Antibody substitutions against a GntR-family regulatory protein

The site on this GntR-family regulatory protein from Micromonospora posed a mixed chemical problem. Nonpolar helical side chains lay near charged residues and a polar strand, so a binder had to cover greasy surface while compensating any polar groups it took away from water.

Target sequence: MPRVSDRQRIAQDIRDKISSGEYAPGDKLPSLREMIAQYGVSAEPVRSALLILQAEGLIEGHQGKGTYVTPRPEHR

Starting antibody Fv: VH: QVQLVQSGAEVKKPGASVKVSCKASGYTFTESIINWVRQATGQGLEWMGWMLPVIGYSGYAQKFQGRVTMTRNTSISTAYMELSSLRSEDTAVYYCARRSLYWSPDYNNGMDVWGQGTTVTVSS VL: QSVLTQPPSVSAAPGQKVTISCSGSSSNIGSRYVYWYQQLPGTAPKLLIYSNNKRPSGIPDRFSGSKSGTSATLGITGLQTGDEADYYCGTFADDPSYLRVFGGGTKLTVL

Predicted complex (target, then binder):
């Protein structure tokens, strides 16, 4: 069975950090390796969470440069 | 050649459901996001939701939440949109359109490939 | 009330120039990329402009896009009868229930 609860937990944690401003618009997110260590999971739940956030327009994958919070109004 | 080919026209009664298919070819189906957009006769475009083929996860516009389900079968590169509890106001052309998962300065994140549309008529 | 406001119609003669406006807010056009779609009569929409001002391959340079503040503009020069279509602006929105929004559309008539 896929670990649906892990991807949901990770996606929600990142959404909350974007909403609170801990991850500001234009910020680079931690690397895949750093997130694997941070959440204590394998790579696949992290990749799935990032895909969901990209589909929601909250983050962008920039080829060769990393993953970034999508630009938004700058002040909170 | 990149294309999305949709299933044929449907005529339905109020209260029924309709399921429209969208078959992708010419690209790797799982490397994109499938959007569903509808257009009533003489009206503008209305976004309904997205579906991620790679993991089968979907997000819906609030107007359609509870009535729409967007799915796929990756083995045949096909996306599906099912709309239930049909009303006359659901009479429209339904389009699938893809966008890329990835961004770059030279890589568009628009809906760059559209299906031909599927006319759904809801009449009593 | 429409989230993105476009004029319902514009018209001009062949060879002339037109602009089509798209007015939004800081939560959409002001912070997100703007896209333009052309819909020829009886056909599916086609991506015309992406990322505010870029043209996909095959779109001639007489089509241009720009964005300033919370407004975007599609420019069409050297009008041809084949440009007669509906034109839609689109963008992401910060409302989590409405991840993508379109303008109401502008009908271009070439006379």
């Amino acid at each position: 069975m896929p670990r649906v609860s892990d991807r949901q937990r990770i996606a929600q944690d990142i959404r909350d950090k974007i909403s609170s401003g801990e991850y500001a618009p234009g910020d680079k997110l931690p690397s895949l390796r750093e997130m694997i260590a941070q959440y204590g999971v394998s790579a696949e739940p992290v990749r799935s969470a990032l895909l969901i956030l990209q589909a929601e327009g909250l983050i962008e994958g920039h080829q060769g440069k990393g993953t970034y919070v999508t630009p938004r109004p700058e002040h909170r | 050649q990149v294309q999305l080919v949709q299933s044929g026209a449907e005529v339905k009664k109020p209260g029924a459901s309709v399921k429209v298919s969208c078959k992708a070819s010419g690209y790797t189906f799982t490397e994109s996001i499938i959007n569903w957009v509808r257009q009533a006769t003489g009206q503008g475009l209305e976004w309904m939701g997205w579906m991620l083929p790679v993991i089968g996860y979907s997000g819906y516009a609030q107007k359609f939440q509870g009535r729409v389900t967007m799915t796929r079968n990756t083995s045949i590169s096909t996306a599906y949109m099912e709309l239930s509890s049909l009303r006359s106001e659901d009479t429209a052309v339904y389009y699938c359109a893809r966008r890329s998962l990835y961004w770059s300065p030279d890589y568009n994140n628009g809906m760059d490939v559209w299906g031909q549309g599927t006319t759904v008529t809801v009449s009593s | 009330q429409s989230v993105l406001t476009q004029p319902p119609s514009v018209s001009a003669a062949p060879g002339q120039k037109v602009t089509i406006s798209c007015s939004g807010s800081s939560s959409n056009i002001g912070s997100r990329y703007v896209y333009w779609y052309q819909q020829l009569p009886g056909t599916a929409p086609k991506l015309l402009i992406y990322s505010n001002n870029k043209r996909p391959s095959g779109i001639p340079d007489r089509f241009s896009g720009s964005k300033s503040g919370t407004s975007a503009t599609l420019g069409i020069t050297g009008l041809q009868t084949g440009d007669e279509a509906d034109y839609y602006c689109g963008t992401f929105a910060d409302d989590p229930s409405y991840l993508r929004v379109f303008g109401g559309g502008t009908k271009l008539t070439v006379l």

Residues were numbered sequentially along each chain, with VH and VL marking the binder's heavy and light chains. All structures and effects of substitutions were predicted computationally rather than measured.

The first variant, VH Leu101Ser, changed a CDR-H3 residue that rested against target Leu51. Modeling suggested that the binder lost much of its affinity relative to the starting design. No reliable pose emerged, possibly because small, polar serine could not cover the target's leucine.

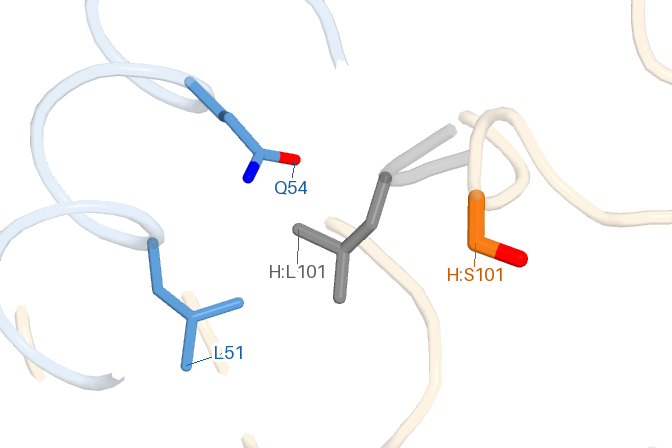
VH Leu101Ser overlaid on the starting pose, with the old side chain gray, the new one orange and target Leu51 and Gln54 blue. Here and below, any dashes link polar atoms that lie close in one sampled model; the discussion ignores those that don't recur across predictions.

VH Leu101His + VL Tyr33Val replaced the same leucine and a CDR-L1 tyrosine that grazed target Glu60. The pair was predicted to be strongly affinity-reducing, and the binder could not be placed with confidence. Histidine may have been too polar for target Leu51, but losing the tyrosine could also have mattered.

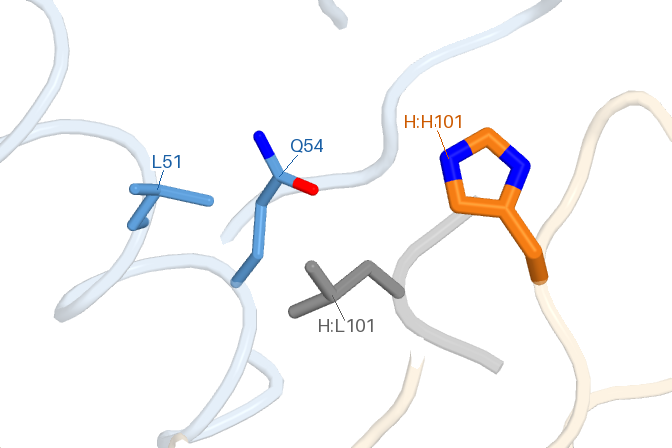
VH Leu101His overlaid on the starting pose beside target Leu51 and Gln54.

VH Trp50Arg + VL Ser31Phe altered a CDR-H2 tryptophan lying on target Ala55 and a CDR-L1 serine against target Arg72 and Pro73. With these substitutions, predicted affinity fell steeply. No dependable pose was found. Burying a charge against alanine could have been costly, as could the added bulk of phenylalanine.

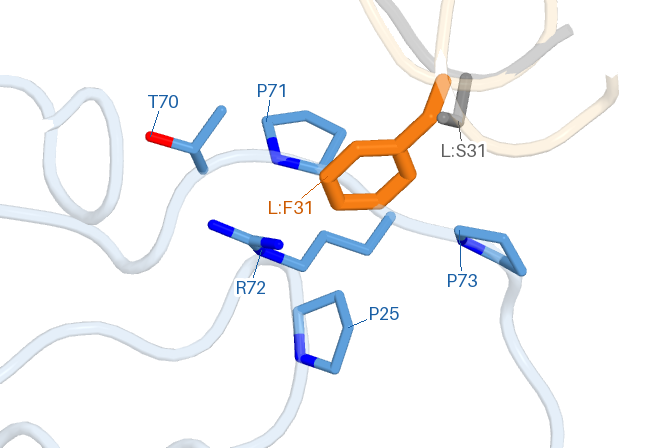
VL Ser31Phe overlaid on the starting pose near target Thr70, Pro71, Arg72 and Pro73.

VH Ile33Val + VL Ser26Tyr changed a CDR-H1 residue touching target Ala55 and a CDR-L1 residue brushing target Pro73. The variant was computed to bind about as strongly as the starting design, which remained the current lead. Valine still reached Ala55, the tyrosine found no lasting partner, and VL Leu99 left target Glu56. The smaller aliphatic side chain apparently sufficed.

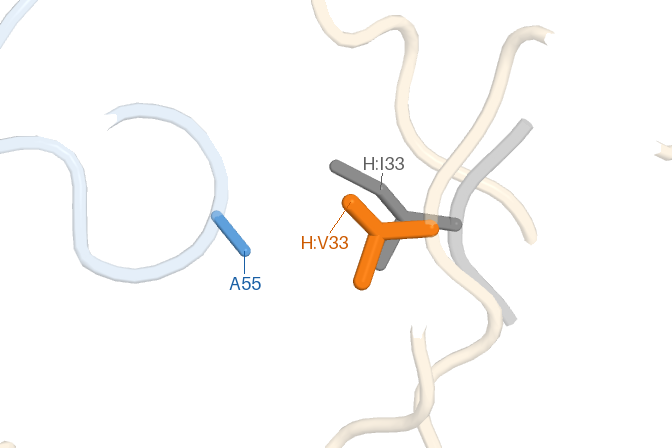
VH Ile33Val beside target Ala55.

VH Leu52Ile reshaped a CDR-H2 side chain nestled against Leu51, Ile52 and Ala55 of the target helix. After this substitution, the binder was expected to bind tighter, and it became the current lead. Isoleucine kept the same partners, while VL Leu99 lost target Glu56. Branching nearer the backbone may have improved the fit, though the contacts alone did not explain the gain.

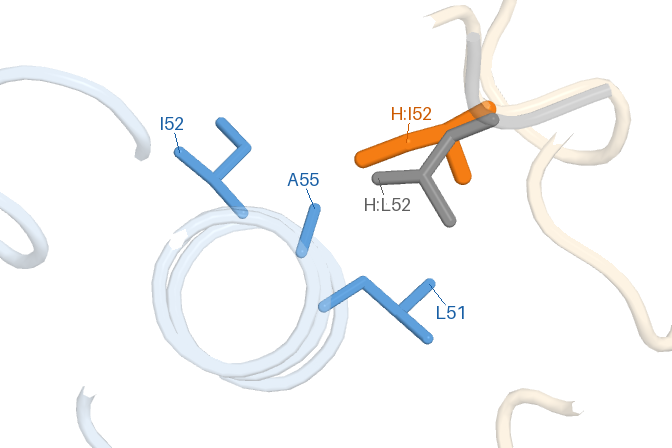
VH Leu52Ile against target Leu51, Ile52 and Ala55.

VL Phe92His exchanged a CDR-L3 ring that lay over target Glu56 and Gly57. Modeling suggested that the binder lost affinity. Histidine only skimmed those residues and target Ala55, so the smaller, more polar ring probably covered the helix end less well.

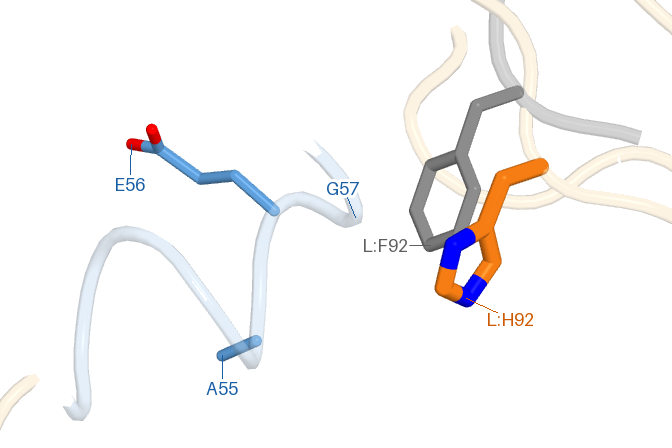
VL Phe92His near target Ala55, Glu56 and Gly57.

VH Leu101Ile + VL Phe92His combined that substitution with a change to the CDR-H3 leucine, which now touched target Leu51 and Gln54 and hydrogen-bonded to Gln54 through its backbone. In the modeled complex, the pair was affinity-reducing. Isoleucine kept only Leu51, histidine again made glancing contact, and neighboring interactions shifted, with VH Arg99 losing its bond to the Gln54 backbone. Isoleucine evidently did not offset the histidine.

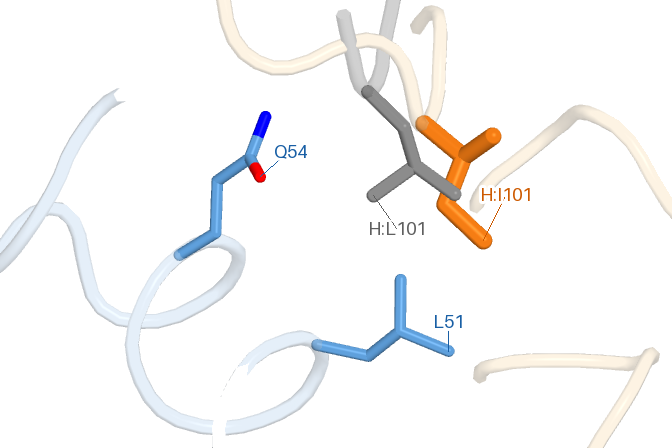
VH Leu101Ile beside target Leu51 and Gln54.

VL Ser31Pro + VL Asn52Arg replaced the serine against target Arg72 and a CDR-L2 asparagine just reaching target Pro73. Predicted affinity stayed about where it was, and the current lead was kept. Neither new residue held a steady contact, although VH Tyr102 met target Gly61 and VL Leu99 regained target Glu56. Both substituted positions seemed peripheral.

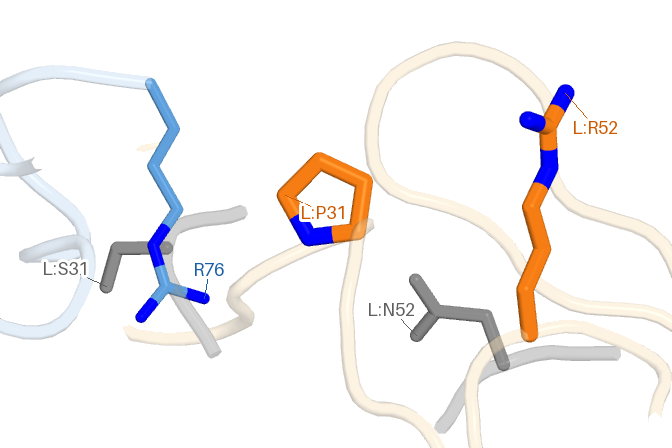
VL Ser31Pro + VL Asn52Arg with target Arg76, the earlier binder overlaid on the new pose.

VL Arg32Met removed a CDR-L1 arginine that hydrogen-bonded to the backbone of target Glu56 and Gly57. The variant was predicted to bind less strongly than the current lead. Methionine merely brushed target Gly57 and Arg72, and VH Trp103 lost target His62. Helix ends often expose carbonyl oxygens, and methionine's lack of a side-chain donor likely explained the loss.

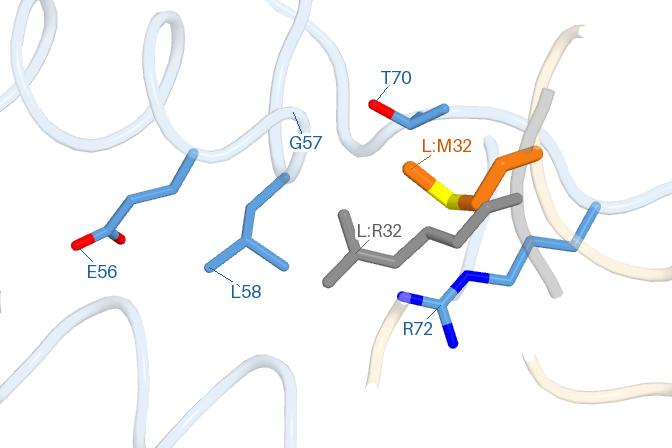
VL Arg32Met near target Glu56, Gly57 and Arg72.

VH Ile52Tyr put an aromatic ring where isoleucine met target Leu51, Ile52 and Ala55. Afterward, the binder was expected to bind far more loosely. Its placement became uncertain, suggesting that a space suited to leucine or isoleucine could not accommodate tyrosine.

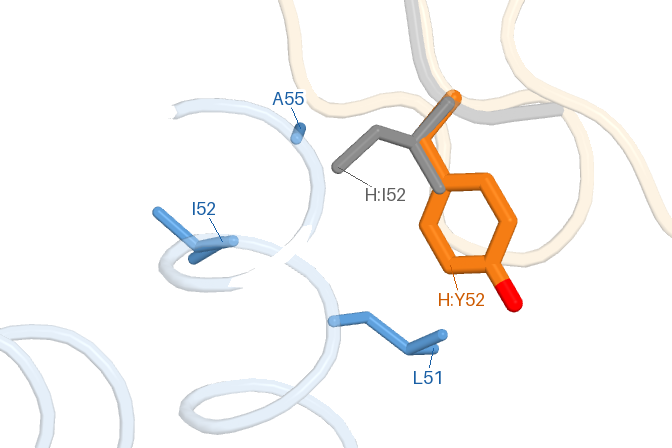
VH Ile52Tyr overlaid on the earlier pose with target Leu51, Ile52 and Ala55.

VH Leu101Ile + VH Trp103Ile changed the leucine on target Leu51 and Gln54 and the CDR-H3 tryptophan on target Gly61 and His62. Modeling suggested that the binder gained affinity, and both substitutions entered the current lead. VH Ile101 kept the Leu51 contact and the bond to Gln54. VH Ile103 lay against target Glu60 and His62 and made backbone-to-backbone hydrogen bonds with target Gly61 and Gln63, while VH Tyr102 reached Gln63. The slimmer loop may have paired better with the target strand, but neither substitution was tested alone.

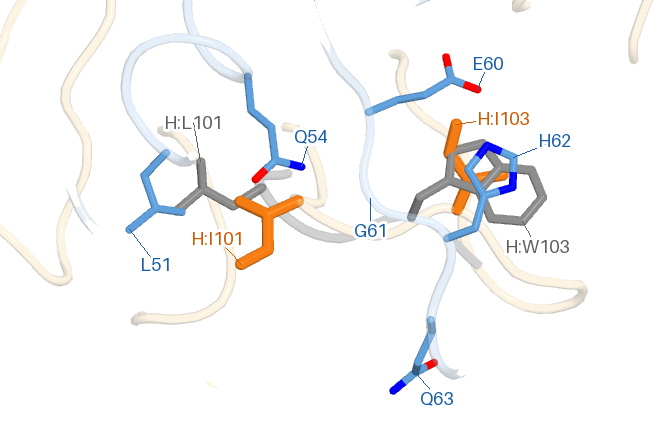
VH Leu101Ile + VH Trp103Ile with target Leu51, Gln54 and Glu60 through Gln63.

VH Ile103Trp + VL Tyr98Trp restored tryptophan at that strand contact and enlarged a CDR-L3 tyrosine resting on target Glu56 and Leu58. The combination was computed to be sharply affinity-reducing. VH Trp103 kept target Glu60 and Gly61 but lost His62 and Gln63, and VL Trp98 had no stable partner. Either bulky ring could have been responsible.

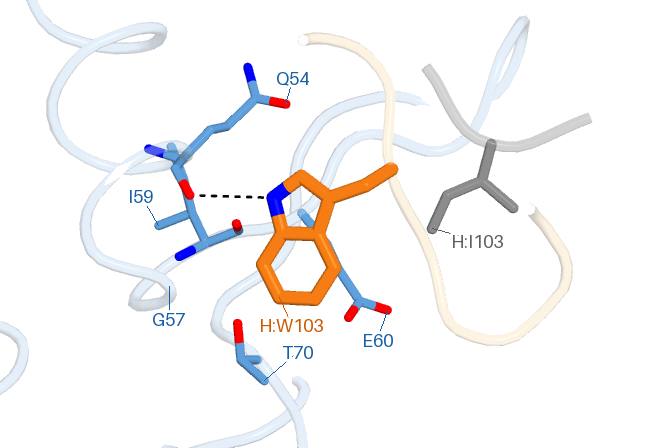
VH Ile103Trp near target Gln54, Ile59 and Glu60, the earlier binder overlaid on the new pose.

VL Phe92His was then made in the current lead, where phenylalanine still covered target Glu56 and Gly57. With it, predicted affinity fell a long way. Histidine retained only Gly57, and VH Tyr102 lost target Gln63, again suggesting a preference for the nonpolar ring.

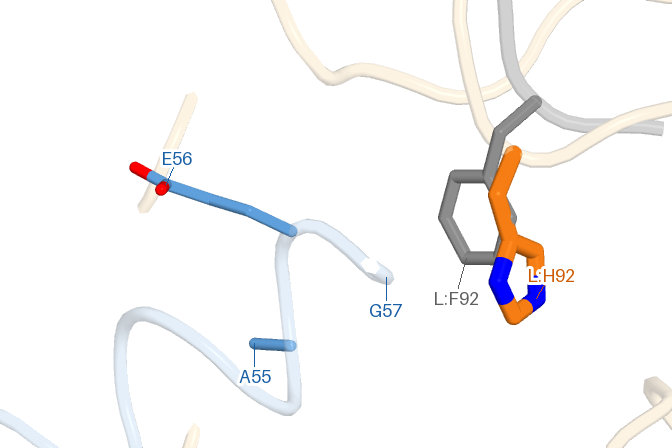
VL Phe92His beside target Ala55, Glu56 and Gly57.

VH Trp50Met replaced the ring on target Ala55 with a flexible chain. The variant was modeled as binding less strongly than the current lead. Methionine still touched Ala55, but VH Ile52 ceded target Leu51 to VH Ile55, and VH Ile101 lost its bond to target Gln54, among other shifts. The rigid tryptophan may have helped position its neighbors.

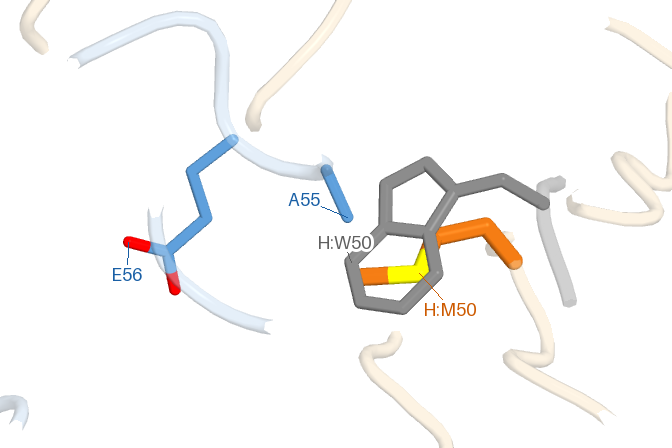
VH Trp50Met beside target Ala55 and Glu56.

VL Asp94Ser changed a CDR-L3 aspartate that had formed a salt bridge with target Arg72 in the starting design but had no regular partner in the current lead. After the substitution, the binder was expected to bind much as before, and the aspartate was kept. Serine also made no lasting contact, so the charge seemed dispensable by this stage.

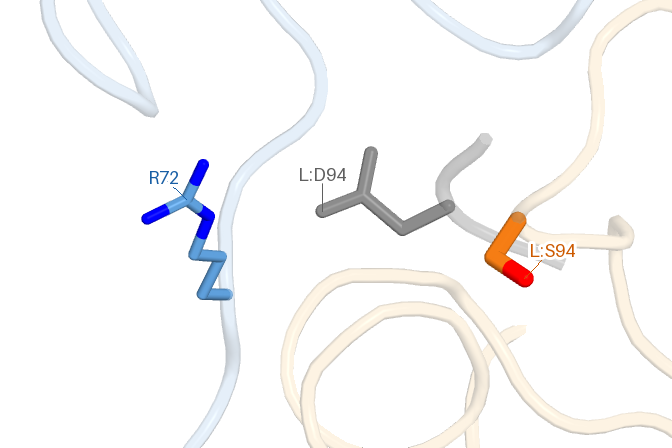
VL Asp94Ser with target Arg72.

VH Arg99Lys altered a CDR-H3 arginine that hydrogen-bonded to the backbone of target Gln54. Modeling suggested that the binder gained affinity, making this variant the current lead. Lysine only grazed Gln54, but new hydrogen bonds joined VH Asn109 to target Glu60 and VL Tyr33 to the backbone of target Arg72. The smaller cation may have let the surrounding loops settle, since its own contacts did not explain the gain.

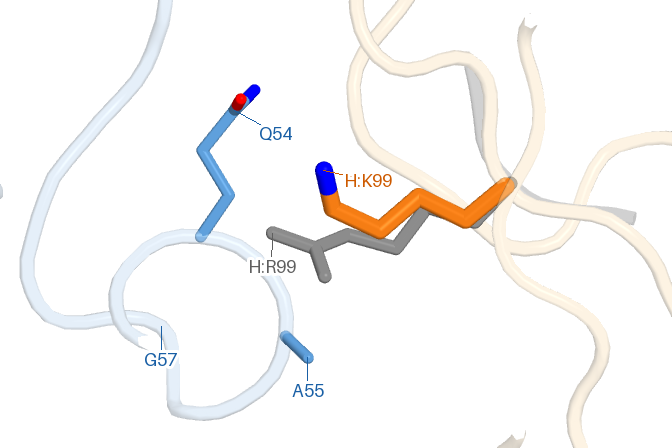
VH Arg99Lys near target Gln54, Ala55 and Gly57.

The best design overall carried VH Leu52Ile + VH Arg99Lys + VH Leu101Ile + VH Trp103Ile, with VL unchanged. It had a confidently modeled interface and was predicted to bind far better than the starting design.

Final sequence: VH: QVQLVQSGAEVKKPGASVKVSCKASGYTFTESIINWVRQATGQGLEWMGWMIPVIGYSGYAQKFQGRVTMTRNTSISTAYMELSSLRSEDTAVYYCARKSIYISPDYNNGMDVWGQGTTVTVSS VL: QSVLTQPPSVSAAPGQKVTISCSGSSSNIGSRYVYWYQQLPGTAPKLLIYSNNKRPSGIPDRFSGSKSGTSATLGITGLQTGDEADYYCGTFADDPSYLRVFGGGTKLTVL

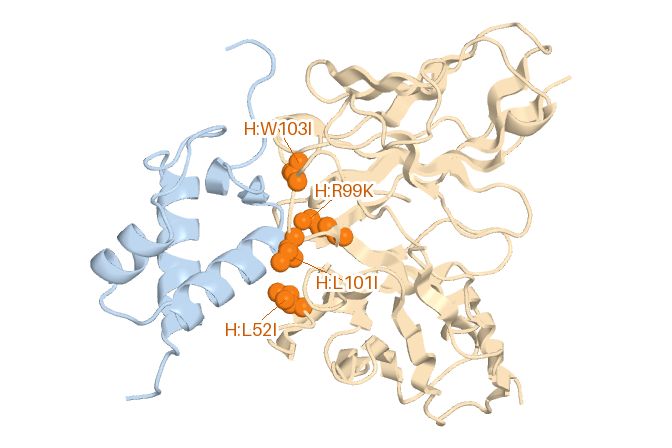
The final complex, with the target pale blue, the binder pale orange and the substituted side chains as orange spheres.

At the target helix around Leu51, Ile52 and Ala55, the predictions favored branched aliphatic side chains at VH 52 and VH 101, supported by tryptophan at VH 50. Along the target strand, they favored backbone pairing by isoleucine at VH 103, introduced together with isoleucine at VH 101, and they preferred lysine to arginine at VH 99. Around target Glu56, Gly57 and Leu58, they favored a hydrogen-bond donor at VL 32 and phenylalanine at VL 92, with less certain support for tyrosine at VL 98. They disfavored serine at VH 101, tyrosine at VH 52, methionine at VH 50 or VL 32, and histidine at VL 92. The favored binder thus offered closely fitted nonpolar side chains to the helix and hydrogen bonds to the backbone beside it.